The target is a CarD family transcriptional regulator from Spirochaetia. Its site combines an exposed strand edge with neighboring loops and helices. A 66-residue minibinder pairs its second strand with that edge through backbone hydrogen bonds and rests its second helix alongside. All structures and outcomes here are computed predictions, untested by experiment.

Target sequence: MTYFAVNEHVVYPIQGVGEIQAIEKRPFREKQVLYYDIYFETPDMTVMVPVENAESIGLRKIVSSKEALKALELLNKEYEQANTDWKTRNQQNLELLKKGTISDIAQVVKTLYDRSTSKELPIQERKLFDNASKLLIDEVSLALKKSKKDSESMIFEKLEGGKKPVPEQDPELDFDKDLDDDTE

Starting binder: QFYPFALRDKDTGNIYMGYIEDPPENTLEILEELLEELEEEYGDDPDAAAAIANISQLIEEYKKQQ

Predicted structure:
């Protein structure tokens, strides 16, 4: 009896929501090891996790609806921002995604969203923001049983604090001037 | 003890990653080559950003175990 089941949606660190497609013994050297096979669509990828090490590797269940709602409330939170170079910020945010709790993911989304409203994000931080946003949307969608579109709307409503919309000048438009941060 | 590992099937293009007990000696080279390949192929695709970041993380884990 295994903790996760075939066809169950699970969360894998950094990669996000995947689906267990199989639980199979695989020959390795002269022994058989039981693995979860977890599928992710883009790129077409299978993650093979030994059943005995799944927890230590960080494989986890989708959070409850209560936990998801609690994480969404973190998107209202104001975070103090030190004036650091973007490479340090990017590494700190990546460490949060490696820890991978829904609260950590929400913090990355909020922190980068707020920064994007005051200045353009370097390309690498934009990519990290897009990844963290996808992680949060996908899990919230499953936890609350809502469409990804509705979940995205909820997330951005919370990011804006529910008062006045942040001017969306084009936070996605980050010109390739990461060099300004690199010259620091 | 399990070590991070990944490869891409040349015939199908499917990516397999995970943890194995006895990684090849050239595991770091395999991981770094895969990362470069994914960045060239999917660098602009937001749907692949997670896989690129995850392979980068596996590289960091492997280096720390060495």
């Amino acid at each position: 009896m295994t903790y996760f089941a075939v066809n169950e949606h699970v969360v894998y660190p950094i990669q996000g929501v995947g689906e267990i497609q199989a639980i199979e013994k695989r020959p390795f050297r002269e022994k058989q090891v039981l693995y979860y096979d977890i599928y992710f669509e883009t790129p077409d990828m299978t993650v093979m996790v030994p059943v005995e090490n799944a927890e230590s590797i960080g494989l986890r269940k989708i959070v409850s609806s209560k936990e998801a709602l609690k994480a969404l409330e973190l998107l209202n939170k104001e975070y103090e921002q030190a004036n650091t170079d973007w490479k340090t910020r990017n590494q700190q945010n990546l460490e949060l995604l490696k820890k991978g709790t829904i609260s950590d993911i929400a913090q990355v989304v909020k922190t980068l969203y707020d920064r994007s409203t005051s200045k353009e994000l370097p390309i690498q931080e934009r990519k990290l923001f897009d990844n963290a946003s996808k992680l949060l949307i996908d899990e919230v969608s499953l936890a609350l049983k809502k469409s990804k579109k509705d979940s995205e709307s909820m997330i951005f409503e919370k990011l804006e604090g529910g008062k006045k919309p942040v001017p969306e000048q084009d936070p996605e438009l980050d010109f390739d001037k990461d060099l300004d941060d690199d010259t620091e | 003890q399990f070590y991070p590992f990944a490869l891409r099937d040349k015939d199908t293009g499917n990516i397999y990653m995970g943890y194995i007990e006895d990684p090849p000696e050239n595991t770091l080279e395999i991981l770094e080559e895969l990362l470069e390949e994914l960045e060239e192929e999917y660098g602009d695709d937001p749907d692949a950003a997670a896989a690129i970041a995850n392979i980068s993380q596996l590289i960091e884990e492997y280096k720390k175990q060495q």

Each mutant is made from the incumbent, the best design so far, and compared with it.

What do D22E and A51K do together? The binder's loop residue D22 touches target F28 and forms a salt bridge with R29, while its A51, in the second helix, sits against target P43 and M45. The pair is predicted to destabilize the complex severely, leaving no reliable binding pose. A long, charged lysine may fit poorly at a close nonpolar contact, though either change could be responsible.

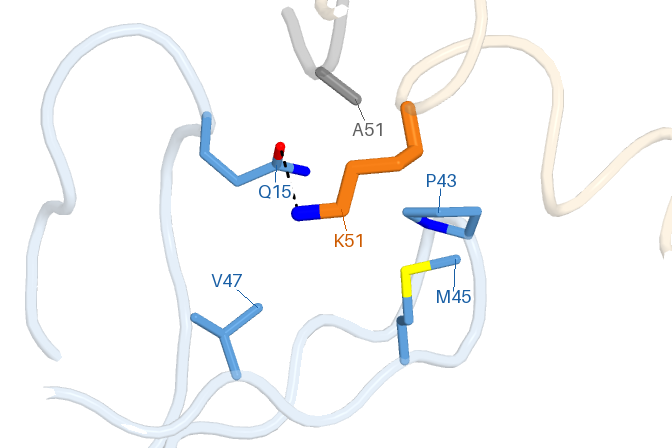
Binder change A51K beside target Q15, P43, M45 and V47, with the old side chain gray, the new one orange and target residues blue. These views use one predicted model apiece and draw its polar contacts as dashes; the discussion ignores those that don't recur across predictions.

How does the binder fare with I15L and N54K? Its strand residue I15 touches target P43 and M45 and pairs backbones with D44 and T46. Its helix residue N54 hydrogen-bonds to the target's P13 backbone and touches I14. The modelled interaction gets far weaker, and the binder's placement becomes uncertain. Losing either isoleucine's strand-favoring branching or asparagine's hydrogen bond could explain this.

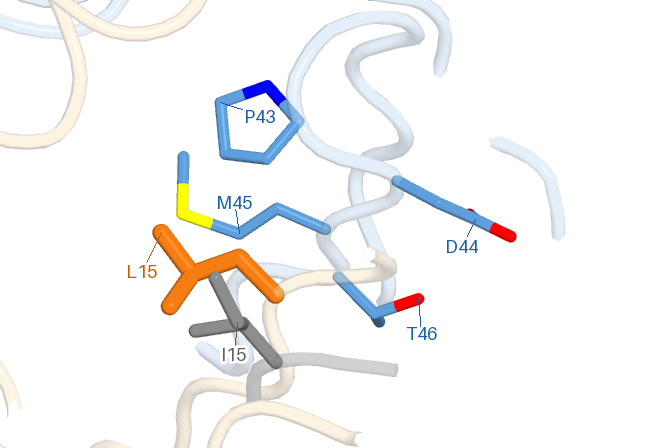
I15L, overlaid on the incumbent's pose, beside target P43, D44, M45 and T46.

What about F2M, in the binder loop that meets target P50, E52 and N53? This change is predicted to destabilize the complex. Methionine keeps only the P50 contact, and binder E21 loses its salt bridge to target K31. A broad, rigid ring probably covers this patch better than a flexible chain.

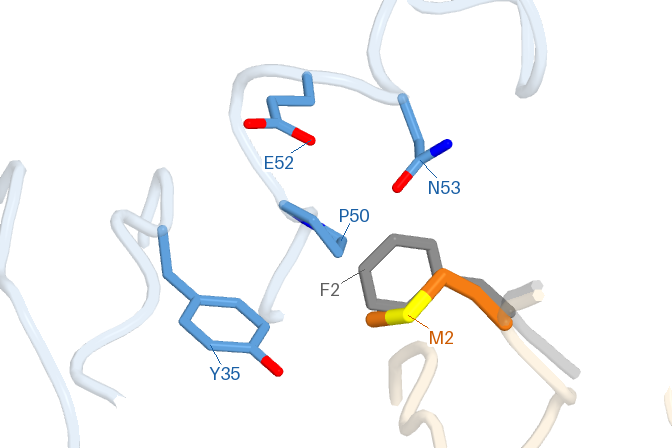
F2M beside target Y35, P50, E52 and N53.

What happens when A49P and A51K enter the second helix? Binder A49 has no lasting target contact, and A51 lies against target P43 and M45. The modelled interaction weakens greatly, with no dependable pose. Proline can disrupt a helix and lysine may crowd the interface, but their effects cannot be separated here.

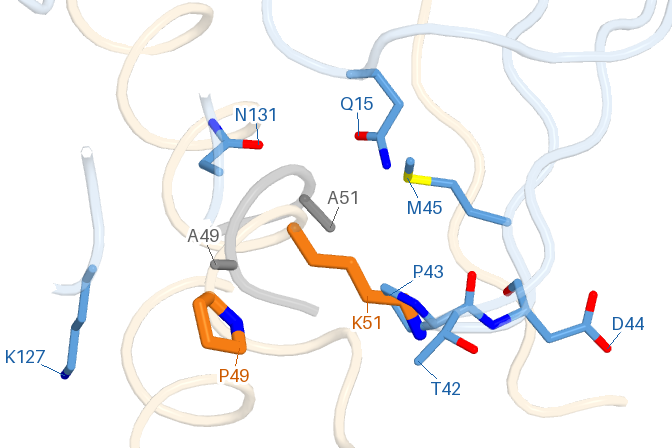
A49P and A51K, overlaid on the incumbent's pose, with target residues including Q15, P43 and M45.

Where do M17E and A50I lead? Binder M17 nestles among target Y12, M45 and V47 while its backbone pairs with T46 and M48. On the binder's helix, A50 touches target Q15. A large destabilization is predicted, and no trustworthy pose emerges. Burying a charge among hydrophobic residues is a plausible cost, although the bulkier isoleucine may contribute.

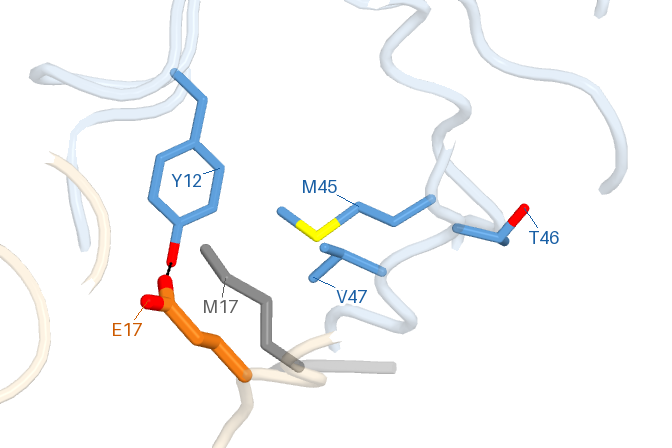
M17E beside target Y12, M45, T46 and V47.

And A50M alone, at that same contact with target Q15? The modelled interaction again becomes much weaker, and the binder cannot be placed reliably. Since methionine suits helices well, the likelier problem is too little room for a long side chain.

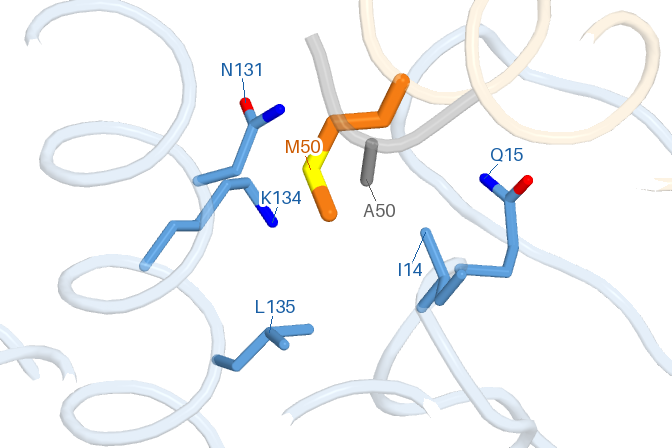
A50M beside target I14, Q15, N131, K134 and L135.

How do the loop changes F2L and E21T play out? Binder F2 covers target P50, E52 and N53, while binder E21 touches target F28 and pairs its charge with K31. Together they are predicted to destabilize the complex sharply. With the pose unresolved, new contacts offer no explanation. Losing the ring may matter, as with F2M, but threonine's share is unknown.

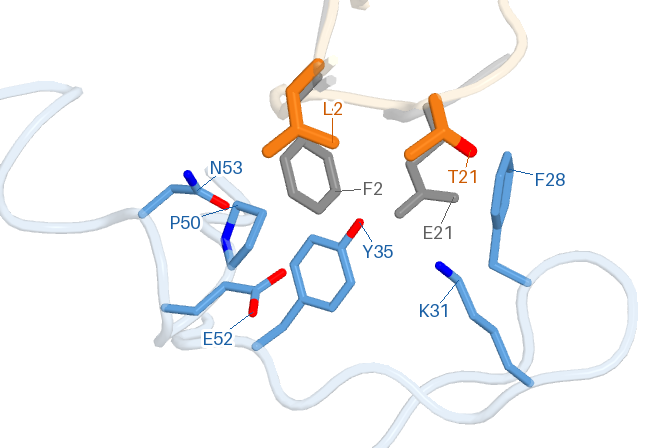
F2L and E21T, overlaid on the incumbent's pose, with target residues including F28, K31, P50 and N53.

What follows from N14T and A53L? The binder's strand residue N14 only grazes target D44, and its helix residue A53 hardly reaches target I14. The modelled interaction gets much stronger, and this mutant becomes the incumbent. T14 now rests against D44 and hydrogen-bonds to it, and L53 settles onto I14, although binder Y42 loses contact with target P43. Threonine favors strands and leucine adds nonpolar surface, so either or both may account for the gain.

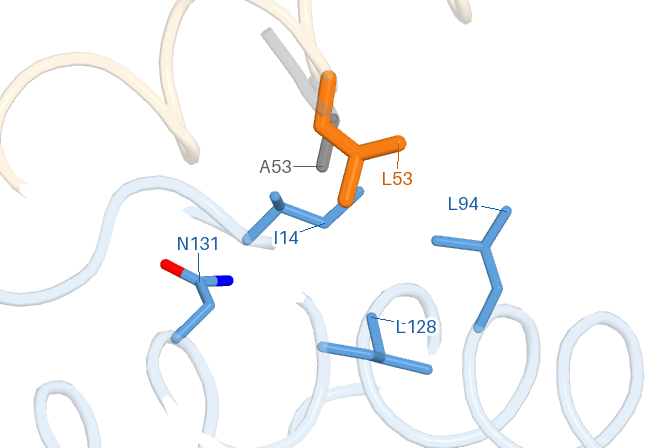
A53L beside target I14, L94, L128 and N131.

What is the effect of E21I, which replaces the binder's loop glutamate salt-bridged to target K31? It is predicted to stabilize the complex and is carried forward. Isoleucine lies against target F28, suggesting that covering this ring is worth more than a salt bridge that competes with water.

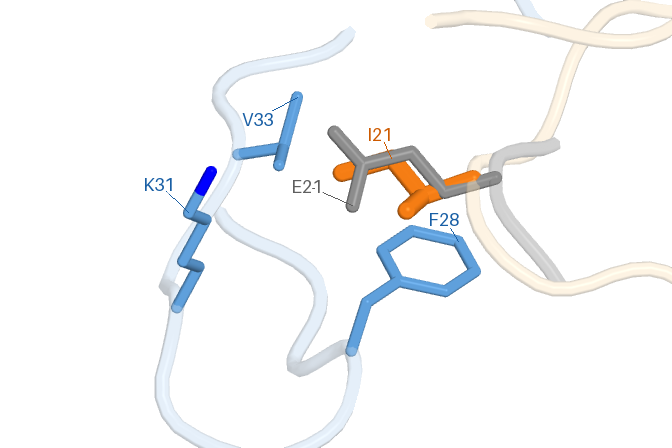
E21I beside target F28, K31 and V33.

How does N54M compare? In the incumbent, this helix asparagine touches target I14 and hydrogen-bonds to Q15 and the P13 backbone. The result is a far weaker modelled interaction. Methionine contacts target Y12, I14 and Q15 but makes neither hydrogen bond. Nonpolar contact apparently cannot replace a well-placed amide here.

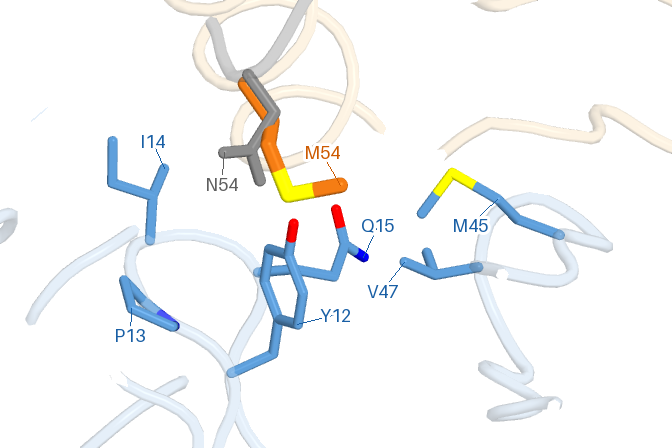
N54M with target residues including Y12, P13, I14 and Q15.

What does A48Y do at a binder helix position that only brushes target P43? The modelled interaction gets stronger, and the change joins the incumbent. Tyrosine leans on P43, while binder I15, Y42 and A51 lose their contacts with it, and binder Q57 gains contact with target K98. Aromatic rings often stack well on proline, which may explain the benefit.

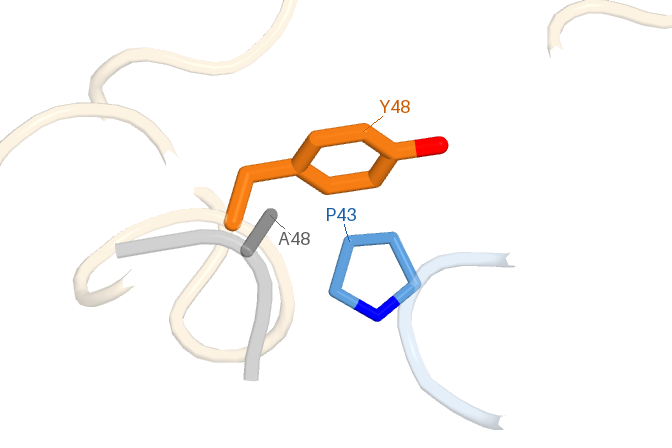
A48Y beside target P43.

What if D47A trims the binder's helix aspartate that rests on target T42? Predicted stability is essentially unchanged, so the incumbent stays. Alanine only skims target T42 and P43, suggesting that the aspartate's charge and fuller contact add little overall.

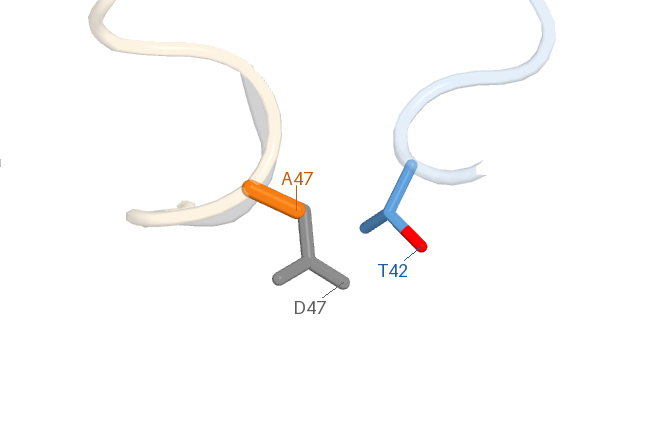
D47A beside target T42.

How about Q57A, where the binder's helix glutamine touches and hydrogen-bonds to target K98? The modelled interaction holds about steady, and the change is not kept. Alanine loses the bond and scarcely reaches K98. A bond between flexible side chains may be worth little when water can satisfy both.

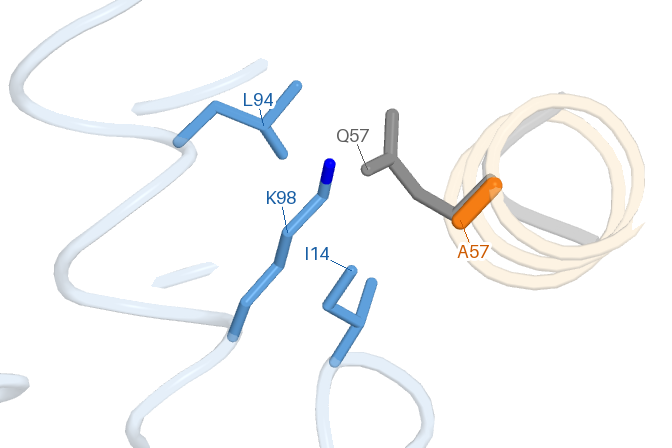
Q57A beside target I14, L94 and K98.

What comes of Y16F, on the binder strand facing target T46 and M48? It makes no appreciable predicted difference, and Y16 remains. Phenylalanine preserves both contacts, so the ring seems sufficient without the hydroxyl.

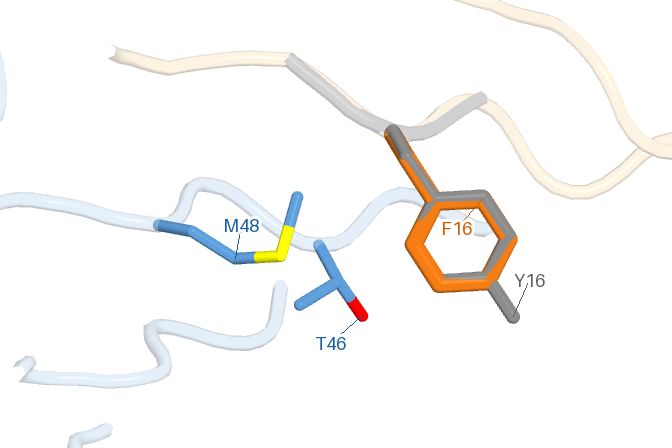
Y16F beside target T46 and M48.

How does the complex respond to A51Q? Binder A51 touches target M45 and hydrogen-bonds through its backbone to target Q15. The change is predicted to destabilize the complex. Glutamine contacts target P43 and M45, but the Q15 bond disappears, as does the backbone bond between binder I15 and target D44. Extra bulk may push the partners apart, which would also fit both mutants containing A51K.

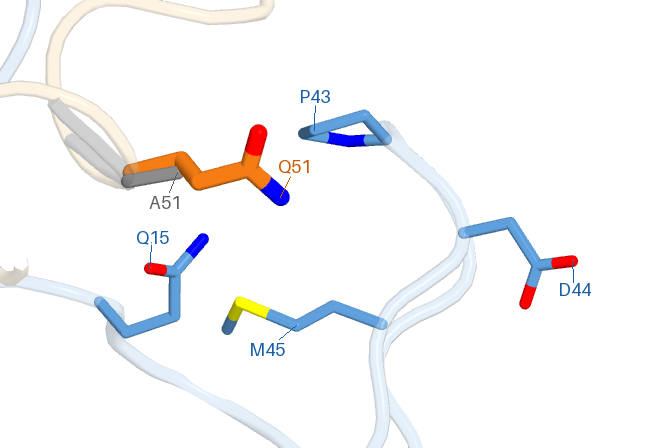
A51Q beside target Q15, P43, D44 and M45.

The best design overall carries N14T, E21I, A48Y and A53L. Its interface is confidently predicted, and its modelled interaction is far stronger than the starting binder's.

Final binder: QFYPFALRDKDTGTIYMGYIIDPPENTLEILEELLEELEEEYGDDPDYAAAILNISQLIEEYKKQQ

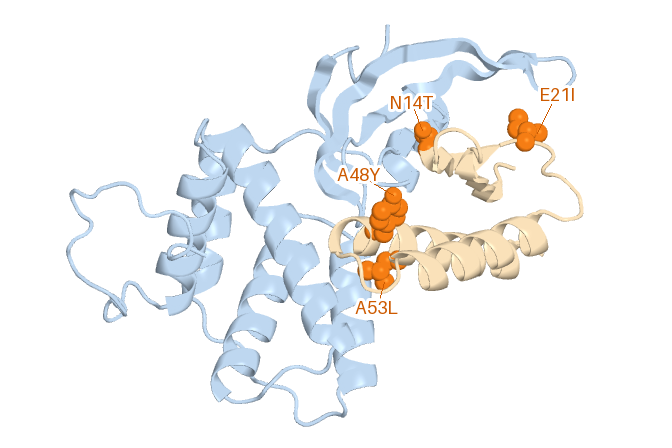
The final complex, with the target pale blue, the binder pale orange and side chains that differ from the start as orange spheres.

For this target, the predictions favor a binder strand whose positions 15, 17 and 19 pair with the backbone of target D44, T46 and M48. The best design keeps I15 and M17 against the hydrophobic surface around target M45, with Y19 against target P50 and I57. Either tyrosine or phenylalanine serves at binder position 16. In the binder's loops, an aromatic ring is preferred at 2, over target P50, and isoleucine at 21, against target F28.

Along the binder's second helix, the predictions favor an aromatic residue at 48 facing target P43, small residues at 50 and 51, and an amide at 54 that bonds to target P13 and Q15. Binder T14, bonded to target D44, and L53, against target I14 and L94, are supported as a pair. Binder positions 47 and 57 each tolerate alanine. The clearest things to avoid are long side chains at 50 or 51, losing the hydrogen bonds at 54 and removing the ring at 2. A charge at 17 and a proline at 49 are also suspect, though each appears only alongside another change.